# Mutating a nanobody against a DUF4156 domain-containing protein

The target is a DUF4156 domain-containing protein from Gammaproteobacteria.

Target sequence, possibly a single domain: MQNFRLIFLSLLIWGTFGCNEKPTDIITCNGTVSEGSIWVSISNNNQVTIGSSQFSESLLRSKHRLVKQSCESVIVMIQADKSAKNKVVYDTIQTIKAMGYQVAQ

Starting nanobody, numbered sequentially like the target: QVQLQESGGGLVQPGGSLRLSCAASGSISSFFQIGWYRQAPGKQREQVATIYKRGSIYYADSVKGRFTISRDNAKNTVYLQMNSLKPEDTAVYYCNAVWRVSSDDYEFSWGQGTQVTVSS

Here is the predicted structure of the unmutated complex.
């Protein structure tokens, strides 16, 4: 007897997991644009990310270097979940400020 | 905190036009940057157009030549004129503004969003 497995539409919930409110991690400057933004996210479980990657100072510098050819300056935008720990948010902001960036939260 | 209210979304046929408005509760002449993002179902929110403090303007490649961002400081309003609309422009459109709150601190705000649907 061949067991017929139903592929549940619940396995197709992958499309619903793709609903993100977070902006893309890098804004590419073009031509005449001299300013840009880099988004840093802090999740409800205190994961600090740029896009899908874990935050680090080297990652932020590499993202900035990618856009530097077109962007003379960037502001770093911190999108933190309401339940993120205040210490994690504060430490992230201070790290980025110490690197010489302007930060918006 | 600055509050932002989007309006002007709706249903439009391909090739049509819409103008979005973002009304701010504070003076937009003092904002650091203000602009539009959009989020389509199943996608991440992406930047569409932004006016920066020094007057430069960003447009995403997918909208260049079709969309125009502008502002009216007297009305504290930023506009997005969307022409030659395509089904792939279907999204919730969000206003975002960045404000200086002290000598070394900035804050940003999101609006609640306005739905744009491009469909025959």
């Amino acid at each position: 007897m061949q067991n017929f497995r139903l592929i549940f539409l619940s396995l197709l919930i992958w499309g619903t997991f793709g609903c993100n409110e977070k902006p893309t991690d890098i804004i590419t400057c073009n031509g005449t644009v001299s300013e840009g933004s880099i988004w840093v996210s802090i999740s409800n479980n205190n994961q600090v990310t740029i896009g899908s990657s874990q935050f680090s100072e080297s990652l932020l510098r590499s993202k900035h270097r990618l856009v530097k050819q077109s962007c003379e300056s960037v502001i770093v935008m911190i999108q933190a979940d309401k339940s993120a720990k205040n210490k994690v948010v504060y430490d992230t902001i201070q790290t980025i400020k110490a690197m010489g960036y302007q930060v918006a939260q | 905190q600055v509050q932002l209210q989007e309006s002007g979304g709706g249903l439009v046929q391909p090739g049509g036009s819409l103008r979005l408005s973002c009304a701010a509760s504070g003076s937009i002449s003092s904002f650091f940057q203000i602009g539009w993002y959009r989020q389509a179902p199943g996608k991440q929110r992406e930047q569409v157009a932004t006016i920066y403090k020094r007057g430069s303007i960003y447009y995403a490649d997918s909208v260049k030549g079709r969309f125009t961002i502008s502002r009216d400081n007297a009305k504290n309003t930023v506009y997005l004129q969307m022409n030659s609309l395509k089904p792939e422009d279907t999204a919730v459109y969000y206003c975002n503004a960045v404000w200086r709150v002290s000598s070394d601190d900035y804050e940003f705000s999101w609006g609640q969003g306005t739905q744009v649907t491009v469909s025959s």

All structures and binding effects described here are computed predictions, not measurements.

## Round 1: Glu107Arg

If Glu107Arg were made in the starting nanobody, binding would probably improve. The CDR3 glutamate only grazes the target's Ala104 and Gln105, whereas arginine packs against Gln105. Its longer side chain may offer more surface to this strand, although the reversed charge could also matter. Binder Tyr37 loses its packing against target Pro23, but the mutation is kept and this design becomes the current lead.

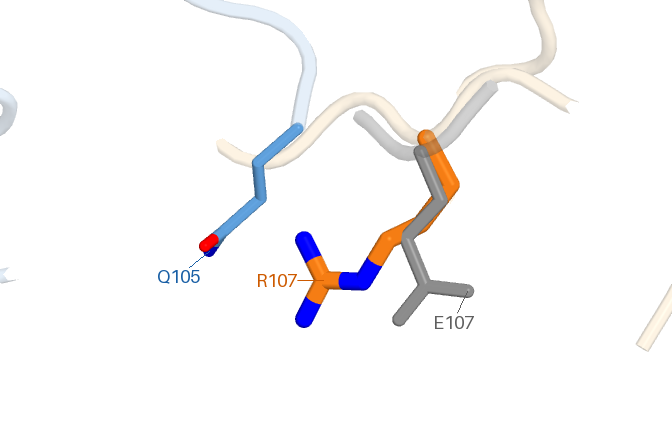
Glu107Arg beside target Gln105, with the old side chain in gray, the new one in orange and target residues in blue. Throughout, dashed lines are the polar contacts of just the one model drawn; the text counts only contacts that most of the models share.

## Round 2: Phe32Gln

Here is the call for Phe32Gln: predicted binding is up on the current lead. In CDR1, phenylalanine packs on the target's Ile75, while glutamine instead forms a hydrogen bond with target Glu35. An amide can donate to a carboxylate as a phenyl ring cannot, and that pairing appears to be worth more here than the hydrophobic contact. Gln32 joins Arg107 in the current lead.

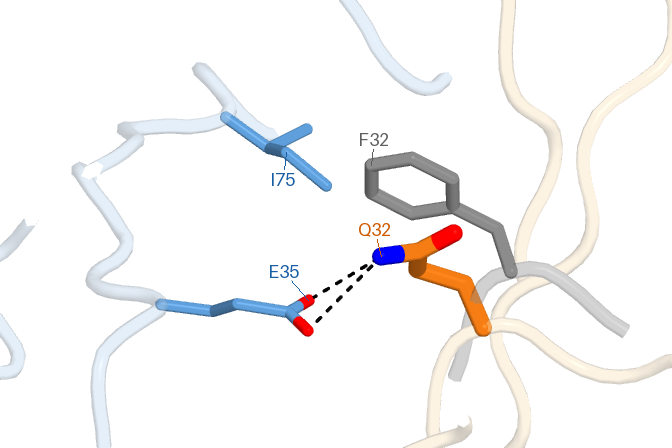
Phe32Gln with target Glu35 and Ile75.

## Round 3: Asp104Phe

For the binder carrying Asp104Phe, predicted association with the target is on par with the current lead. This CDR3 residue makes a backbone-to-backbone hydrogen bond with target Val103. Phenylalanine preserves it and adds packing on target Gln102, to no evident benefit. The useful contact may be the main-chain one, which either residue can supply. Asp104 stays.

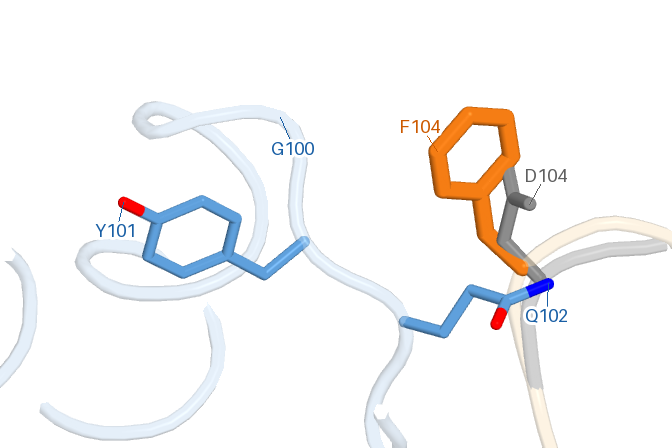
Asp104Phe with target Gly100, Tyr101 and Gln102.

## Round 4: Tyr106Gln

The Tyr106Gln change seems to hurt predicted binding badly. The CDR3 tyrosine packs on the target's Ile75, Gln102, Val103 and Ala104, hydrogen-bonds to Gln102, and pairs its backbone with Val103 and Gln105. Glutamine retains only the packing on Ile75 and Ala104 and the backbone bond to Gln105.

Elsewhere, binder Gln32 lets go of Glu35, Asp104 trades its backbone bond with Val103 for one to Lys97, and Asp105 loses its salt bridge to Lys97, though Tyr37 gains packing on target Trp39. A flexible, polar side chain is probably a poor cover for this largely hydrophobic patch. The current lead stands.

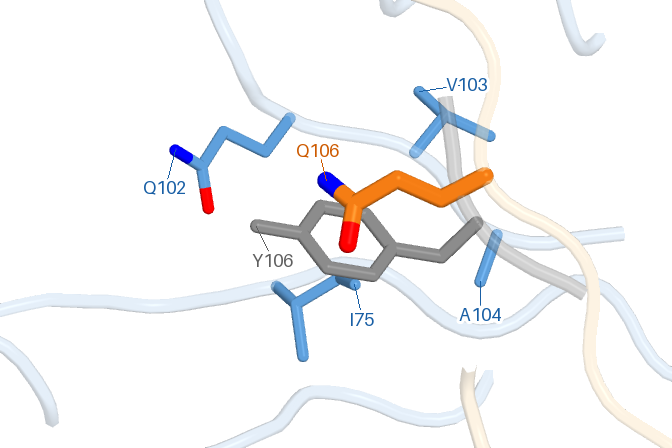
Tyr106Gln with target Ile75, Gln102, Val103 and Ala104.

## Round 5: Phe108Gly

If Phe108Gly were made, binding would probably be severely compromised. This CDR3 ring packs against the target's Trp39, Met77, Ile78, Gln79, Ala104 and Gln105, while its backbone bonds to Gln105. With glycine, no reliable model of the complex emerges, so new contacts cannot be described. Removing the side chain presumably empties a central hydrophobic site and loosens the loop. Phe108 is retained.

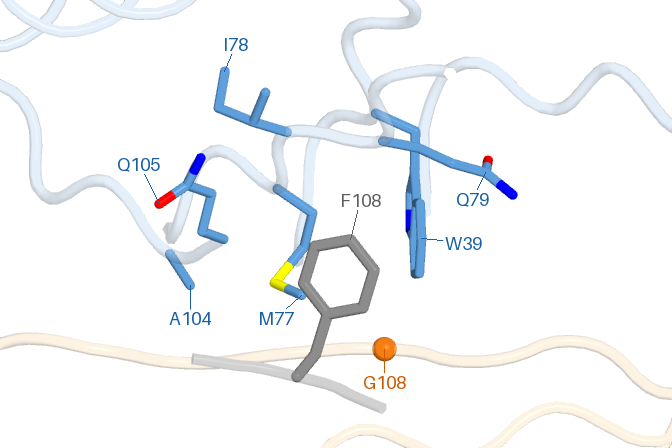
Phe108Gly with target Trp39, Met77, Ile78, Gln79, Ala104 and Gln105.

## Round 6: Tyr106Thr

Here is the call for Tyr106Thr: computed binding is sharply down. Like glutamine, threonine holds on to the target's Ile75, Ala104 and Gln105 but gives up Gln102 and Val103. The binder's Gln32 hydrogen bond, Asp104 backbone bond and Asp105 salt bridge disappear again. Threonine may be too small and polar to replace the ring, and the current lead keeps its tyrosine.

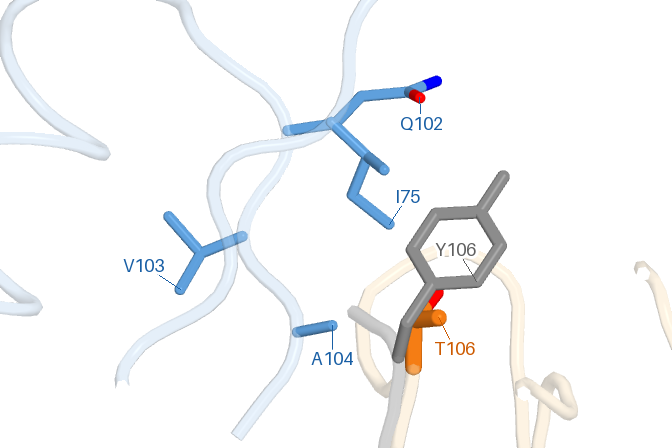
Tyr106Thr with target Ile75, Gln102, Val103 and Ala104.

## Round 7: Tyr106His

For the binder carrying Tyr106His, predicted association is disfavored relative to the current lead. Histidine preserves both backbone bonds and packs on target Ile75, Gln102 and Ala104, but lacks tyrosine's packing on Val103 and hydrogen bond to Gln102. Binder Arg45 also loses a backbone bond to target Thr24. The smaller, more polar ring seems a partial substitute, costing less than glutamine or threonine. It is not adopted.

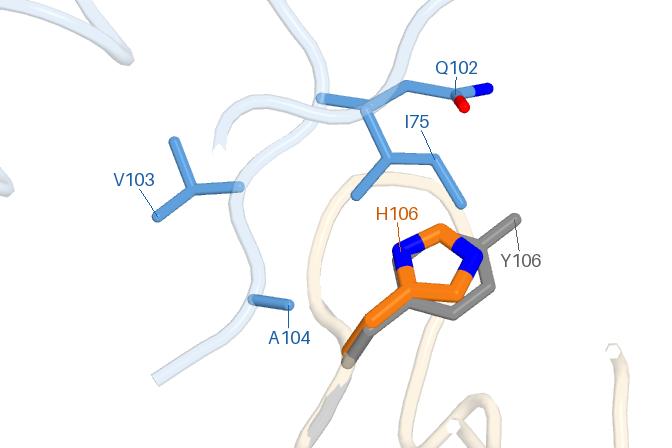
Tyr106His with target Ile75, Gln102, Val103 and Ala104.

## Round 8: Tyr58Leu

The Tyr58Leu change seems to help predicted binding. In the current lead, this CDR2 tyrosine merely brushes Asn30 and Val33 in a target loop. Leucine packs against Val33, suggesting that a compact, branched side chain fits better than a flat ring. The binder's framework Tyr37 also gains packing and a hydrogen bond with target Trp39, so some of the benefit may be indirect. Leu58 is carried forward with Gln32 and Arg107.

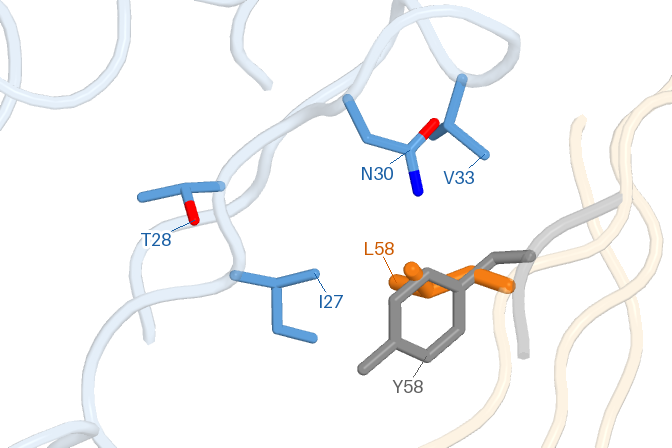
Tyr58Leu with target Ile27, Thr28, Asn30 and Val33.

## Round 9: Tyr52Met

If Tyr52Met were made, binding would probably be much weaker. This CDR2 tyrosine rests against the target's Val33 and Glu35, whereas methionine makes only glancing contact with Glu35. In CDR3, Asp104 also loses its backbone bond to target Val103. A broad, rigid ring likely spans this surface in a way that a thin, flexible chain cannot. Tyr52 remains.

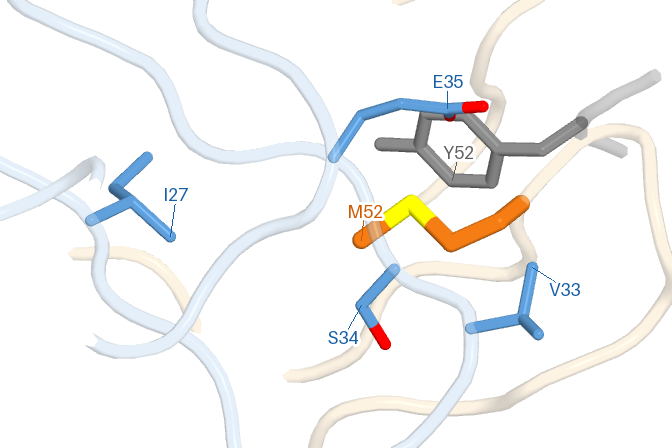
Tyr52Met with target Ile27, Val33, Ser34 and Glu35.

## Round 10: Val98Phe

Here is the call for Val98Phe: predicted binding is far down. Valine, in CDR3, packs on target Met77, a residue that binder Phe108 also touches. The phenylalanine variant yields no trustworthy bound arrangement. Crowding is a plausible cause, since a space that suits valine may not admit a ring. The mutation is dropped.

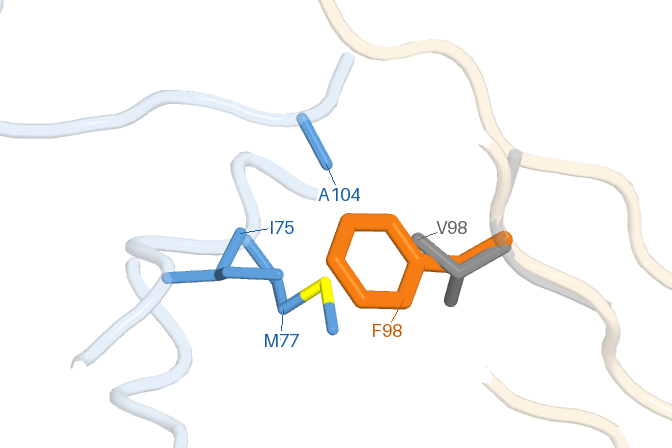
Val98Phe, with the variant laid onto the earlier design's pose, near target Ile75, Met77 and Ala104.

## Round 11: Leu58Phe

For the binder carrying Leu58Phe, modelled association is less favorable than for the current lead. Leucine's packing on target Val33 dwindles to a light touch, and binder Tyr37 loses its hydrogen bond to Trp39. Binder Arg45 gains packing on Pro23 and a backbone bond with Thr24, evidently without compensating. Both aromatic residues at position 58 now trail leucine, which points to shape more than to tyrosine's hydroxyl. Leu58 stays.

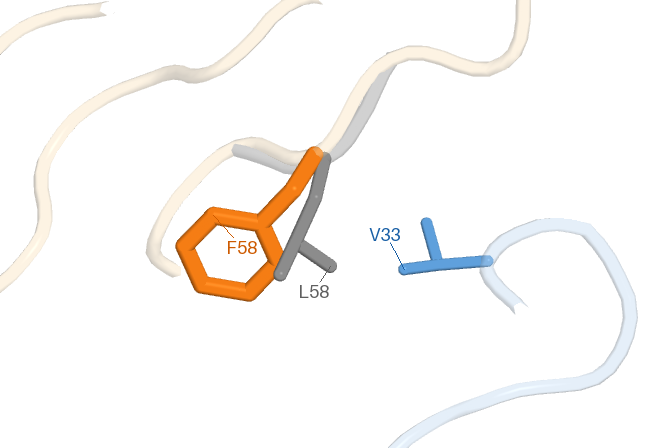
Leu58Phe near target Val33, with the old binder laid onto the new pose.

## Round 12: Arg54Tyr

The Arg54Tyr change seems to do next to nothing to predicted binding. The CDR2 arginine forms a salt bridge with target Glu72, while tyrosine finds no stable partner. Meanwhile, binder Gln33 gains a hydrogen bond to target Glu35. That bond may offset the loss, or the salt bridge may be worth little, as is common for charges exposed to water. The current lead is unchanged.

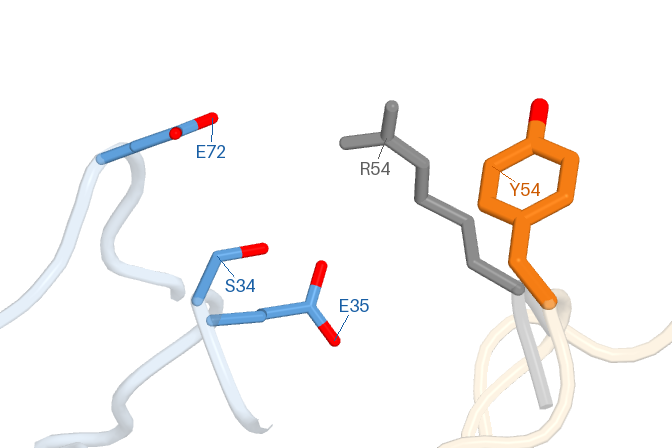
Arg54Tyr with target Ser34, Glu35 and Glu72.

## Round 13: Asp104Tyr

If Asp104Tyr were made, binding would probably be about the same. In the current lead, aspartate already packs on target Gln102 and bonds to the backbone of Val103, and tyrosine does just the same. As with phenylalanine, extra bulk appears to buy nothing, so Asp104 is kept.

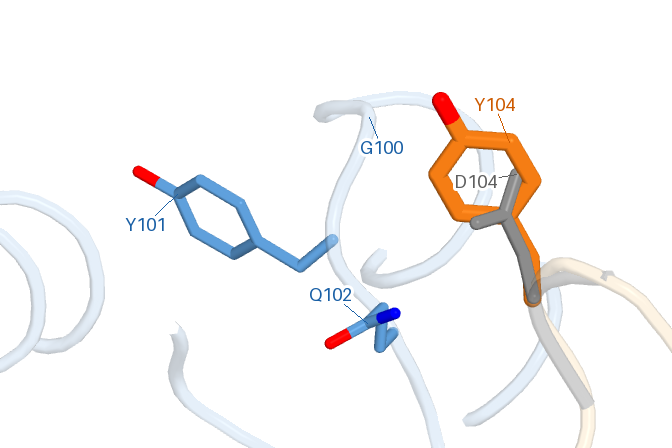
Asp104Tyr with target Gly100, Tyr101 and Gln102.

## Round 14: Asn96Asp

Here is the call for Asn96Asp: expected binding is steeply down. Asparagine, at the base of CDR3, only skims target Trp39, yet the aspartate variant cannot be placed on the target with confidence. So slight a contact does not explain the result. A negative charge may be costly in a sheltered spot, or the amide may help support the loop. Asn96 is retained.

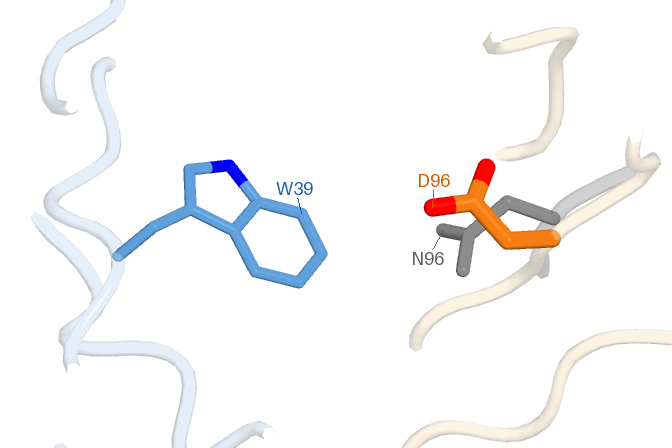
Asn96Asp beside target Trp39.

## Round 15: Tyr106Ile

For the binder carrying Tyr106Ile, predicted association is level with the current lead. Isoleucine packs on target Ile75, Gln102 and Ala104 and keeps the backbone bond to Gln105, but loses tyrosine's contacts with Val103. Binder Arg100 gains a hydrogen bond to Gln102, while Leu58's packing on Val33, Asp104's backbone bond and Asp105's salt bridge all go.

The last two losses also accompany glutamine and threonine, so they are unlikely to explain those large drops alone. Although the lead has since acquired Leu58, the series suggests that position 106 needs substantial hydrophobic surface, which need not be aromatic. With no gain, Tyr106 stays.

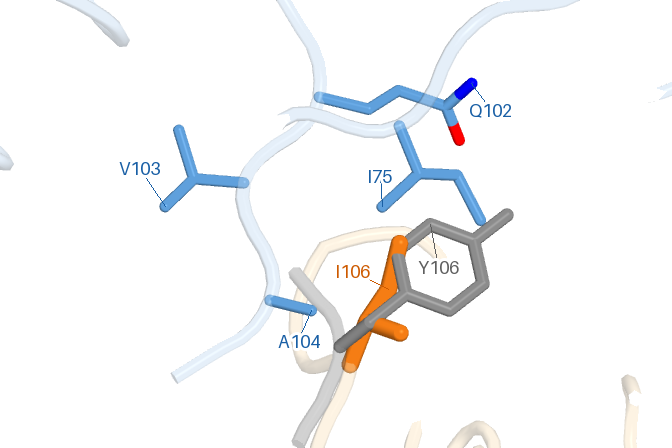
Tyr106Ile with target Ile75, Gln102, Val103 and Ala104.

## Round 16: Asp104Asn

The Asp104Asn change seems to leave predicted binding where it is. Asparagine removes the charge but reproduces aspartate's packing on target Gln102 and backbone bond with Val103. Neither size nor charge appears important here, in contrast to position 96, where exchanging the same two residues matters greatly. The current lead keeps Asp104.

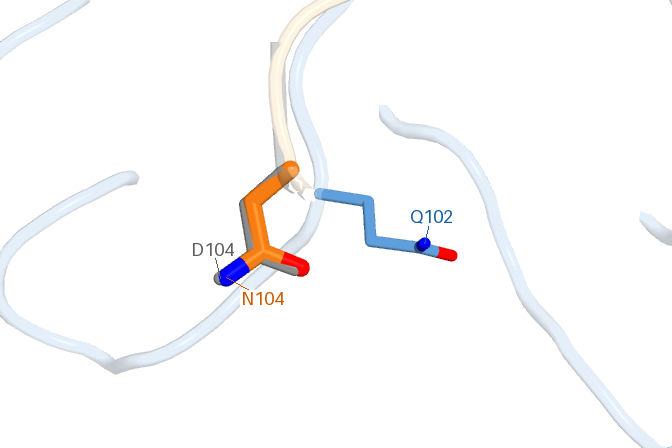
Asp104Asn beside target Gln102.

## Round 17: Phe108Leu

If Phe108Leu were made, binding would probably be largely untouched. Leucine still packs on the target's Trp39, Met77 and Ala104 and bonds to the backbone of Gln105, but gives up phenylalanine's packing on Ile78, Gln79 and Gln105. Binder Trp110 loses its hydrogen bond to Gln79, and Arg54 gains one to Ser34. Set against glycine, this suggests that filling the hydrophobic center of the site is what counts. Phe108 remains.

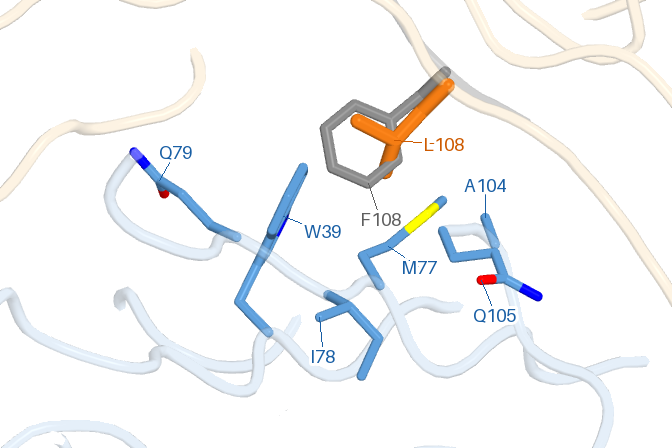
Phe108Leu with target Trp39, Met77, Ile78, Gln79, Ala104 and Gln105.

## The final design

The best design is the lead from round 8, Phe32Gln/Tyr58Leu/Glu107Arg. It is predicted to bind far better than the starting nanobody, and its interface is modelled with confidence.

Final sequence: QVQLQESGGGLVQPGGSLRLSCAASGSISSFQQIGWYRQAPGKQREQVATIYKRGSILYADSVKGRFTISRDNAKNTVYLQMNSLKPEDTAVYYCNAVWRVSSDDYRFSWGQGTQVTVSS

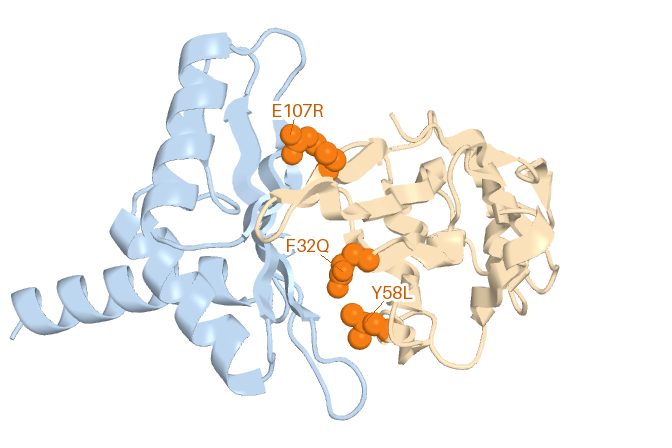
The final complex, with the target in pale blue, the binder in pale orange and the side chains that differ from the start as orange spheres.

## What this target wants from a binder

The predictions favor a CDR3 that pairs its backbone with the target strand from Gln102 to Gln105 and covers the neighboring hydrophobic surface. Binder position 108 needs a sizeable nonpolar side chain, phenylalanine or leucine, against target Trp39 and Met77. Position 106 does best with tyrosine or isoleucine over Ile75 and Ala104. Valine suits position 98, neutral asparagine suits 96, and arginine is preferred to glutamate at 107.

Around target Val33 and Glu35, the models favor glutamine at binder position 32 for its hydrogen bond, tyrosine at 52 for its broad ring, and leucine at 58 for its close fit. Position 104 accepts every residue tried, and position 54 can give up its salt bridge for tyrosine at no clear predicted cost.

The predictions argue most strongly against glycine at 108, glutamine or threonine at 106, phenylalanine at 98, aspartate at 96 and methionine at 52. Histidine at 106 and aromatic rings at 58 carry smaller predicted penalties, but are also best avoided.